# Designing a minibinder against the cell filamentation protein Fic

The target is the bacterial cell filamentation protein Fic.

Target sequence: MLWALNHVAVANISAFGGRFRQEPIYVGDHKPPHFREVADWMDRFISTVQENWYIWTPTELAAYGLWRLNWIHPFVEGNGRTARATCYYLLCVRSGALLPGRKILPERIREDRMGYEHSLRAADEAWENGHLDFTEMEDYLAALVQAQLDDDGLPFLGADSSYPIE

Starting binder: QDDWEDLEEQFRFMREIKDVVLPLFLADDDDDDDDDDDDDDDDDDDDDDEFADGASFLTFLYLGLVEIIIVPFQ

This is the structural model for those sequences.
């Protein structure tokens, strides 16, 4: 009990020790929230992930994290890297394992930027129309996760290349 | 047999994932911030600090997830 309480902090954006951007910005055609709204949006991000943790699938949580953090664009720099790191972190934690594979999801996103950017745009457009809909990002990530698992799932060390070792 | 042993294992797992993920993204130099023509995030002179806000946020996210996974046993 006591050690659990010592490790627990109520997630509150005011306890975040980093810095948010203090200037307006464009990301391609996207206009992120005004910098004065960023802290509120980041608090809403945490709450949304918490509220949906047991409702959304691992891929849905990962897709939301990837899209919403890019949409908010909260930092001066490193937003894309942060969003991809958050995506993979949510995916692994909600899946219950560090997913196997040597070429992992963030690398696969980097190699398919057109699909990535299309999926971001689709979710942005849905949001502009009043809908939370990141289905294209979910489908995009699901395909790449499957590719990651397929590459690592069939080792060729035995006498039969179709026979898994272990 | 004890739920607290399971909770401690979840703590270690969540921390281990965070500690594996963060270094992978320190080497990620292809960032969609490249779409912000003049906001290049190439901060080679502050290697670890160029991801410092992201690393701080991931730590903060970890704490928020601990709240929903671990704290409900309060």
């Amino acid at each position: 009990m006591l050690w659990a309480l010592n490790h627990v902090a109520v997630a509150n954006i005011s306890a975040f020790g980093g810095r948010f951007r203090q200037e307006p910005i464009y990301v391609g055609d996207h206009k992120p929230p005004h910098f004065r709204e960023v802290a509120d949006w980041m608090d809403r991000f945490i709450s949304t992930v918490q509220e949906n943790w047991y409702i959304w699938t691992p891929t849905e949580l990962a897709a939301y994290g990837l899209w919403r953090l890019n949409w908010i664009h909260p930092f001066v720099e490193g937003n894309g890297r942060t969003a991809r790191a958050t995506c993979y972190y949510l995916l692994c934690v909600r899946s219950g394992a560090l997913l196997p594979g040597r070429k992992i999801l963030p690398e696969r996103i980097r190699e398919d930027r057109m699909g990535y950017e299309h999926s971001l745009r689709a979710a942005d457009e849905a949001w502009e129309n009043g809908h939370l809909d990141f289905t294209e990002m979910e489908d995009y990530l699901a395909a790449l996760v499957q590719a990651q698992l397929d590459d690592d799932g069939l080792p060729f060390l035995g006498a039969d290349s179709s026979y898994p070792i272990e | 047999q004890d739920d607290w042993e399971d909770l401690e294992e979840q703590f270690r797992f969540m921390r281990e994932i965070k500690d594996v993920v963060l270094p992978l993204f320190l080497a990620d130099d292809d960032d969609d911030d490249d779409d912000d023509d003049d906001d290049d995030d190439d901060d080679d002179d502050d290697d670890d600090d160029e991801f410092a806000d992201g690393a701080s946020f991931l730590t903060f996210l970890y704490l928020g997830l601990v709240e929903i996974i671990i704290v409900p046993f309060q």

Nothing here was measured in an experiment: all structures and effects on binding are computed predictions.

## D28->E, D31->N, L58->F and I68->V

What follows from changing the binder's loop residue D28, D31 in helix 2, and L58 and I68 in helix 3?

Prediction: Computed binding stays about level, so the starting design remains the current lead. That design has no reliable placement on the target. In the variant, E28 forms a salt bridge with the target's R110, F58 lies against A85, T86 and Y89, and V68 meets Q50, W53 and Y54. N31 finds no lasting partner. These plausible contacts bring no clear gain.

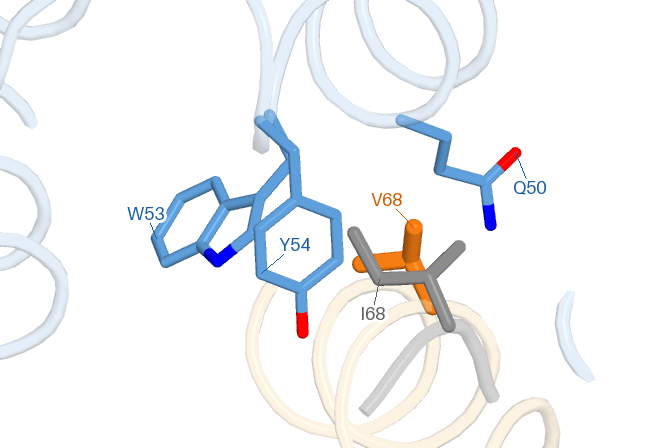
The binder's I68->V, old side chain in gray and new in orange, with target residues Q50, W53 and Y54 in blue. These views use one predicted model apiece and draw its polar contacts as dashes; a bond that most other predictions lack is treated as absent in the text.

## D28->E, D31->N, D53->N and I68->V

What if L58 is left alone, and D53 in helix 3 loses its charge instead?

Prediction: Again, computed binding hardly moves. The variant cannot be placed with confidence, so there are no contacts to interpret.

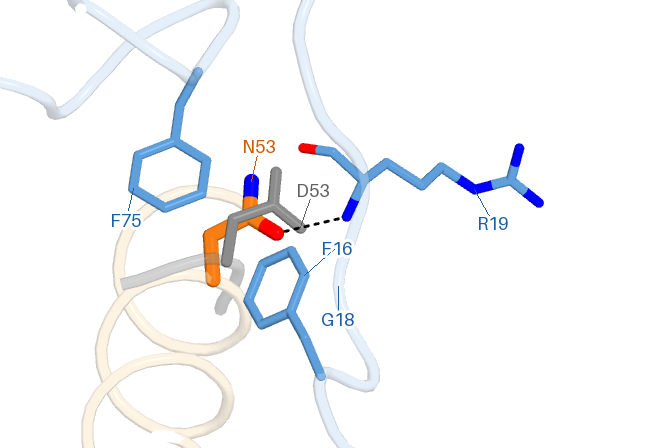
D53->N with target residues F16, G18, R19 and F75.

## D30->E and I68->L

How does the binder respond to a longer acid in helix 2 and a differently branched side chain in helix 3?

Prediction: The pair is tolerated, without benefit. Both changes preserve the side chain's chemistry, and the binder's position remains uncertain.

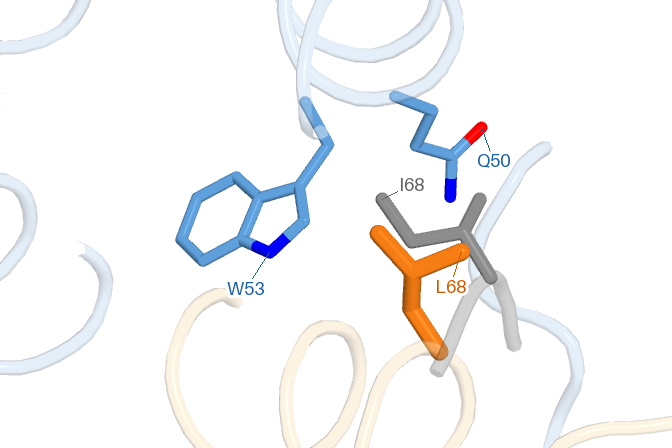
I68->L with target residues Q50 and W53.

## V66->K and F73->R

What happens when two hydrophobic residues in helix 3 become positively charged?

Prediction: Computed binding is essentially unchanged. Although this acidic binder sheds some net negative charge, no dependable binding arrangement emerges.

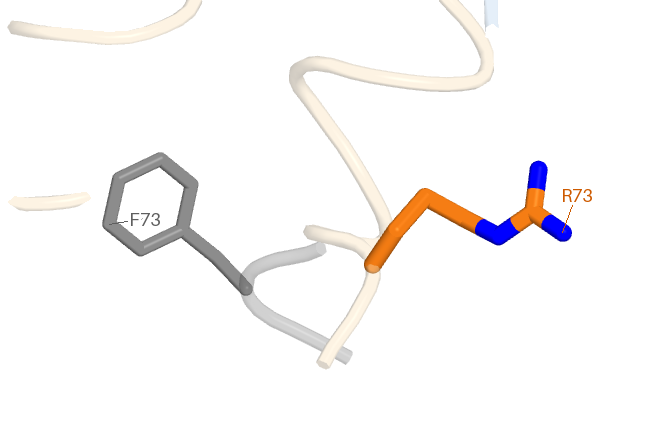
F73->R, with the old binder overlaid on the new pose and no target residue near enough to draw.

## I68->V

What does removing one carbon from this helix 3 side chain do by itself?

Prediction: It is tolerated but neutral. The binder still has no settled position, and the starting design stays the current lead.

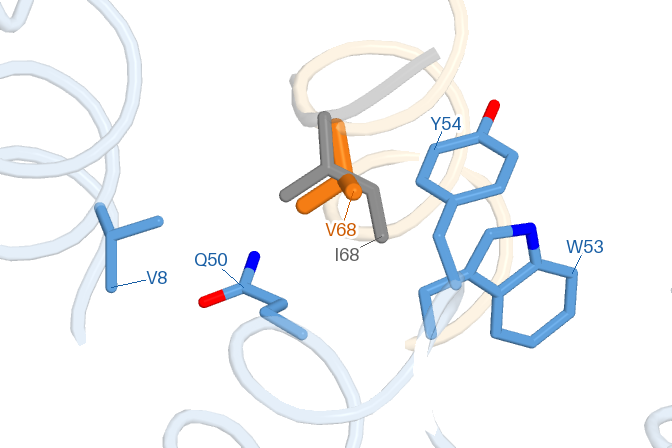
I68->V with target residues V8, Q50, W53 and Y54.

## D35->S, T59->N, Y62->F and P72->K

What comes of removing an acid from helix 2 while replacing a threonine, a tyrosine and a proline in helix 3?

Prediction: Computed binding goes up, and this variant becomes the current lead. The binder now has a defined position, with K72 resting against the target's Y54. S35 only grazes Y26, F62 brushes Y89, and N59 has no consistent contact. Replacing proline may steady the helix, and lysine's long stem suits an aromatic neighbor, but no single change can be credited.

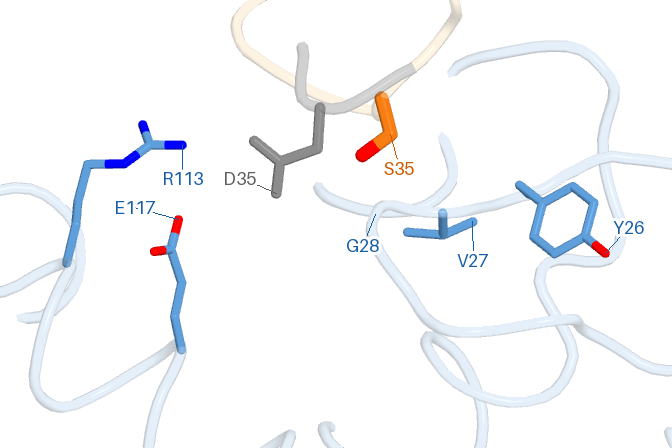
D35->S with target residues Y26, V27, G28, R113 and E117.

## F57->H

How does a smaller, more polar ring fare at this helix 3 position?

Prediction: The change is highly damaging and is dropped. F57 sits among the target's F16, M42, F45, I46, L69 and F75, whereas with H57 the binder has no credible placement. These hydrophobic surroundings probably offer too few partners for histidine's nitrogens.

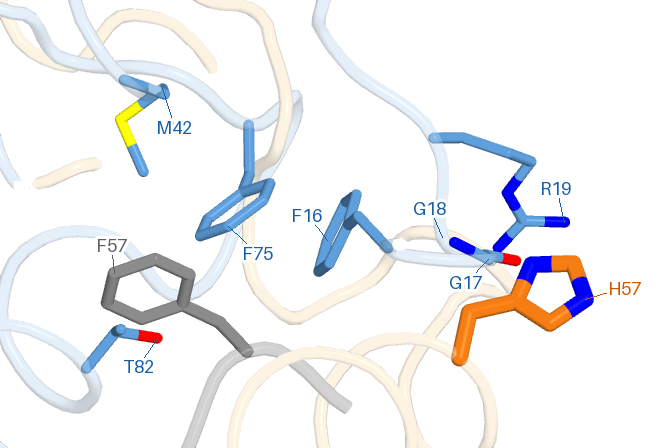
F57->H, overlaid on the earlier design's pose, with target residues including F16, M42 and F75.

## I17->Y and D43->I

What is the effect of an aromatic residue in helix 1 together with a hydrophobic one in a loop?

Prediction: Computed binding goes down sharply, so neither change is kept. In the current lead, I17 nestles against the target's Y89, C92, V93 and L98, and the binder's D43 lies near the like-charged E77. The variant loses its defined position. Removing a repulsion would ordinarily help, so crowding by tyrosine is a plausible cause, though it is not tested alone.

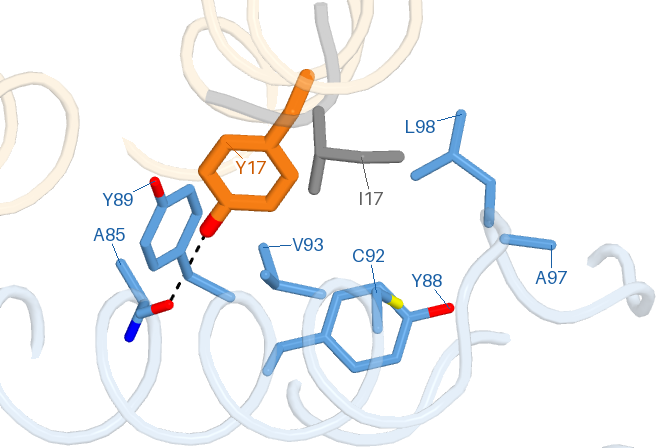
I17->Y with target residues including Y89, C92, V93 and L98.

## G54->I

What happens when a glycine in helix 3 acquires a branched side chain?

Prediction: The change is advantageous and joins the current lead. G54 makes only glancing contact with the target's F75 and T82, while I54 presses against R81. The binder shifts, giving up contacts from its D53, L58 and F60 to the target's R19, T86 and A15, respectively. Added nonpolar surface and a firmer helix may outweigh those losses.

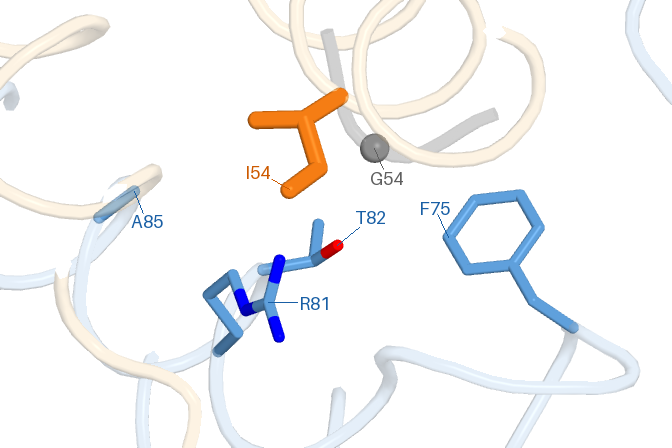
G54->I with target residues F75, R81, T82 and A85.

## F60->R

What does exchanging an aromatic ring for a long, charged side chain do in helix 3?

Prediction: Computed binding goes up, and R60 is carried forward. F60 touches the target's N12, I13, F16 and I46, but R60 keeps only F16. As the binder moves, its E50 reaches the target's R81 and its L58 regains T86. The local contacts do not explain the gain, which may come from this repositioning.

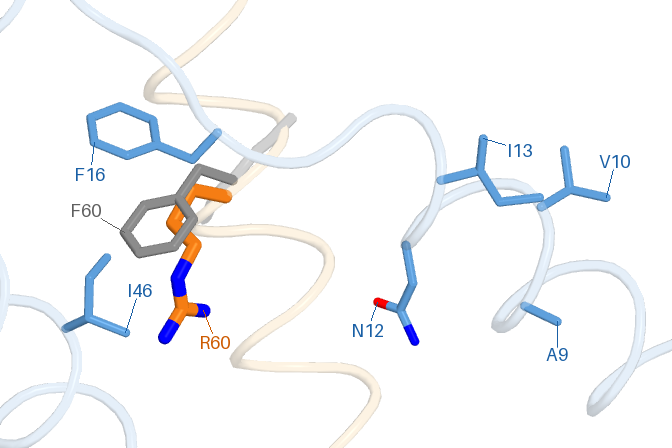
F60->R with target residues including N12, I13, F16 and I46.

## W4->R, D36->Y, I54->Y and K72->R

How do two arginines, in helices 1 and 3, combine with two tyrosines, in a loop and helix 3?

Prediction: The set is damaging, and the current lead stands. The binder's Y54 retains the T82 contact that I54 now makes, adds G18 and F75, and hydrogen bonds to T82 and the G18 backbone. Residue 36 moves from the target's Y26 to I25, residue 72 stays on the target's Y54, and residue 4 remains disengaged.

The binder also shifts. Its L24 and F25 gain contacts, but M14 and K18 lose the target's Y89, and V21 loses A85. Disturbing helix 1 may cost more than the new contacts supply.

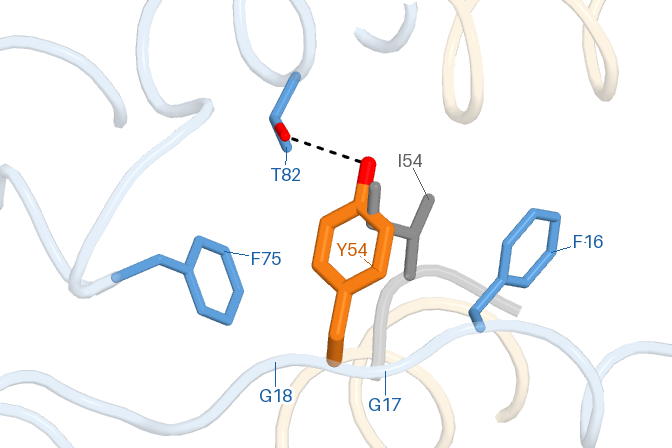
I54->Y, with the old binder overlaid on the new pose, near target residues F16, G17, G18, F75 and T82.

## D53->N and F57->V

What results from neutralizing an acid and shrinking a hydrophobic side chain one turn apart in helix 3?

Prediction: Together they are advantageous, giving a new current lead. N53 stays against the target's F75 but lacks the hydrogen bond from D53 to the R19 backbone. V57 touches F75 and T82 in place of the broad cluster around F57. Elsewhere, the binder's L58 gains the target's Y89 and L61 gains V49, while E50 loses G78.

A smaller side chain may let the helix settle differently, although the two changes cannot be separated. Given the histidine result, nonpolar character seems to matter more than size at position 57.

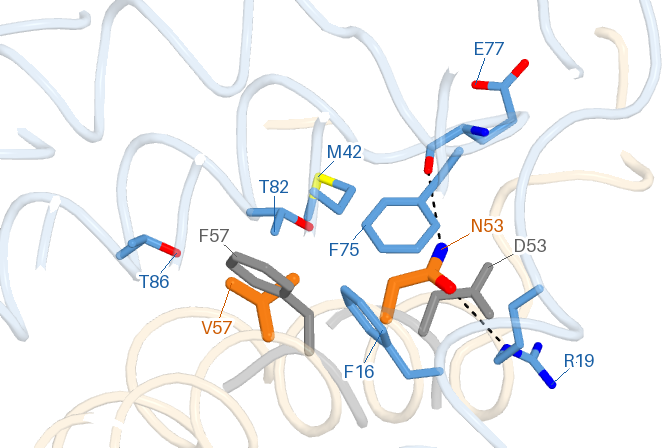
F57->V and D53->N with target residues including R19, F75 and T82.

## D44->E, D45->E, F62->Y and L65->Q

What if two loop acids lengthen while two helix 3 residues become more polar?

Prediction: Computed binding goes down steeply, and the variant is set aside. Q65 still meets the target's W53, and Y62 still skims Y89. Residue 44 stays free, and E45 moves clear of the like-charged E77.

The binder shifts, gaining contacts through W4, E8 and V57, but D28 loses the target's R81 and R110, and E67 loses its hydrogen bond to Q50. Glutamine may suit the tryptophan less well than leucine does, though any of the changes could contribute.

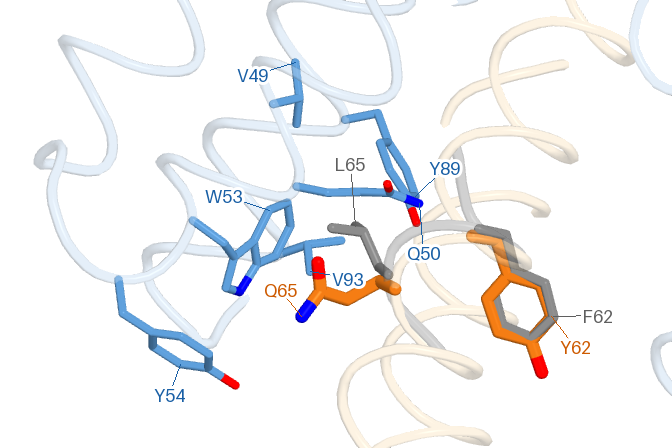
L65->Q and F62->Y with target residues including Q50, W53 and Y89.

## D28->E, D30->L, S56->K and I68->V

What happens when the loop acid lengthens, helix 2 gains a leucine, and helix 3 gains a lysine and a valine?

Prediction: The combination is tolerated, with no net gain, and is not adopted. D30 has a salt bridge to the target's R84; L30 instead lies against R84, R110 and R113. E28 keeps the backbone hydrogen bond to R81, moves its salt bridge from R110 to R84 and touches P106. K56 trades serine's F16 contact for a slight one with R19, and V68 adds Y54 to Q50 and W53. Gains and losses may cancel.

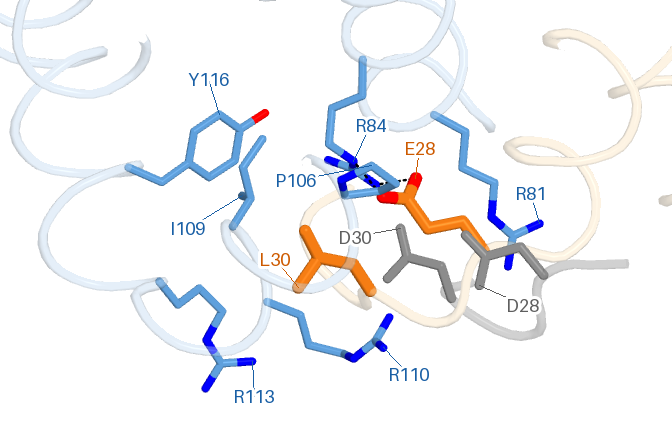
D30->L and D28->E with target residues including R81, R84, R110 and R113.

## D19->E

What difference does a longer acid make in helix 1?

Prediction: Computed binding holds steady, and D19 stays. Neither acid engages the target consistently. Nearby, the binder's F11 gains the target's L5 while M14 loses V93, apparently an even exchange.

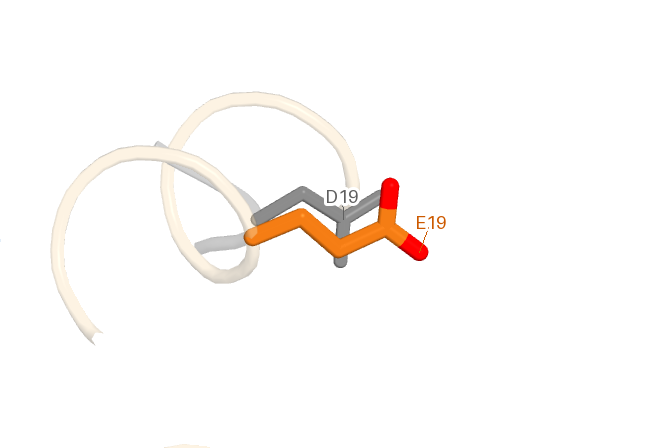
D19->E, with no target residue close enough to draw.

## D28->E

How does this loop change behave on its own?

Prediction: It is tolerated, leaving the current lead in place. D28 has a backbone hydrogen bond with the target's R81 and a salt bridge with R110, and E28 maintains neither. Losing them at no evident cost suggests that they are not essential.

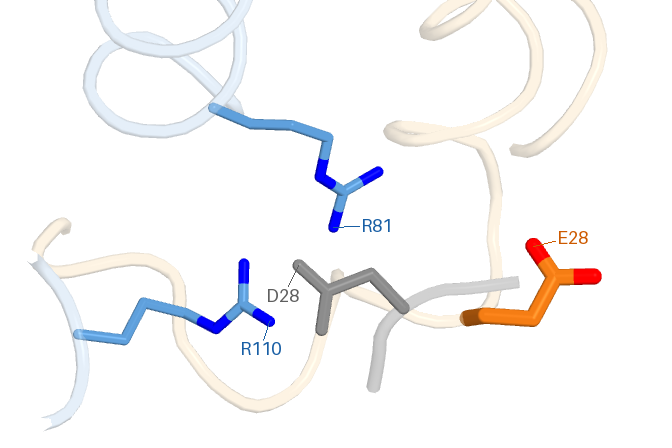
D28->E with target residues R81 and R110.

## F13->Y, F25->N, G64->L and I68->L

What follows from two more polar residues in helix 1 and two leucines in helix 3?

Prediction: The set is severely damaging and is discarded. In the current lead, F13 covers the target's V93, G96 and A97, and F25 lies on R84, A85 and P106. G64 makes a backbone hydrogen bond with Q50, while I68 touches Q50 and W53. The variant cannot be reliably positioned. Lost hydrophobic packing or crowding at position 64 could each be responsible.

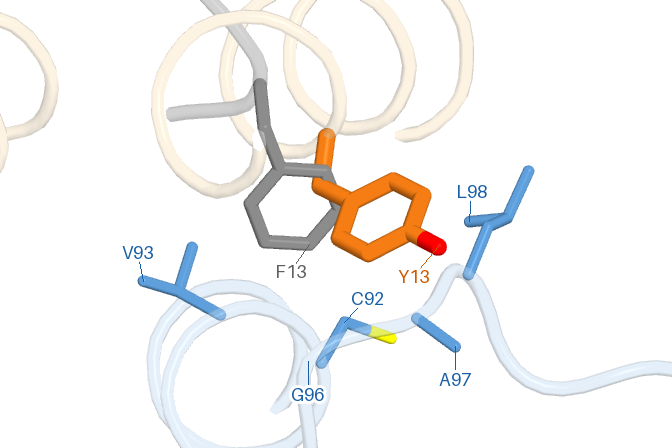
F13->Y with target residues C92, V93, G96, A97 and L98.

## F13->H, I17->L, R60->K and F62->K

How do histidine and leucine in helix 1 fare alongside two lysines in helix 3?

Prediction: Computed binding goes down by a wide margin, and none is kept. F13 and I17 share the target's patch around V93, and F62 just reaches Y89. R60 now lies on the target's I13 and I46 and forms a salt bridge with its D43. The variant has no trustworthy placement. Histidine's polarity or leucine's shape may spoil the helix 1 fit, but the lysines could also matter.

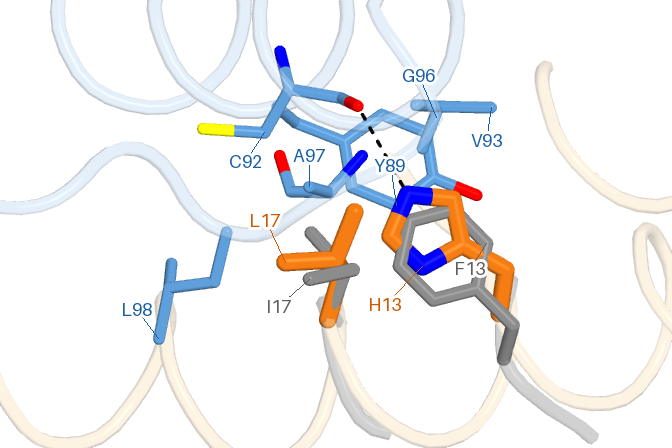
F13->H and I17->L with target residues including Y89, C92, V93 and L98.

## The resulting design

The best design carries D35->S, D53->N, G54->I, F57->V, T59->N, F60->R, Y62->F and P72->K. Its computed binding is far above that of the starting design, and its interface is predicted with confidence.

Final binder: QDDWEDLEEQFRFMREIKDVVLPLFLADDDDDDDSDDDDDDDDDDDDDDEFANIASVLNRLFLGLVEIIIVKFQ

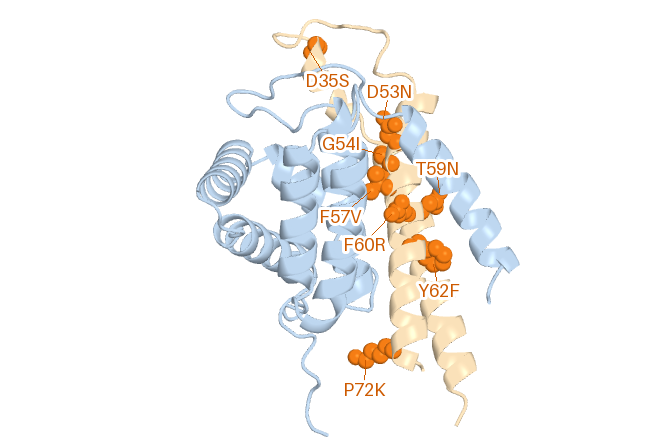
The final complex, with the target pale blue, the binder pale orange and the changed side chains as orange spheres.

## What this target wants from a binder

The predictions favor two largely hydrophobic helical faces. In helix 1, the binder's F13, M14, I17, V20, V21 and F25 cover the target from R84 and A85 through Y89, V93 and L98 to P106. In helix 3, aliphatic side chains at 54, 57 and 58 meet the target's F75, T82, T86 and Y89. The binder's L61 sits among F45, I46, V49, Y89 and L90, while L65 and I68 rest on W53.

Polar contacts accompany this packing: the binder's R60 pairs with the target's D43, E50 with R81, and E67 with Q50, while K72 lies on Y54. Acids at 28 and 30 face target arginines but appear replaceable.

The clearest change to avoid is histidine at 57. Evidence from combined changes also argues for caution with polar residues at 13, 25 and 65, reshaping at 17, and added bulk at 64 or beyond isoleucine at 54. Overall, the predictions favor side chains that let both helices sit on the target together, even when an individual residue makes fewer contacts.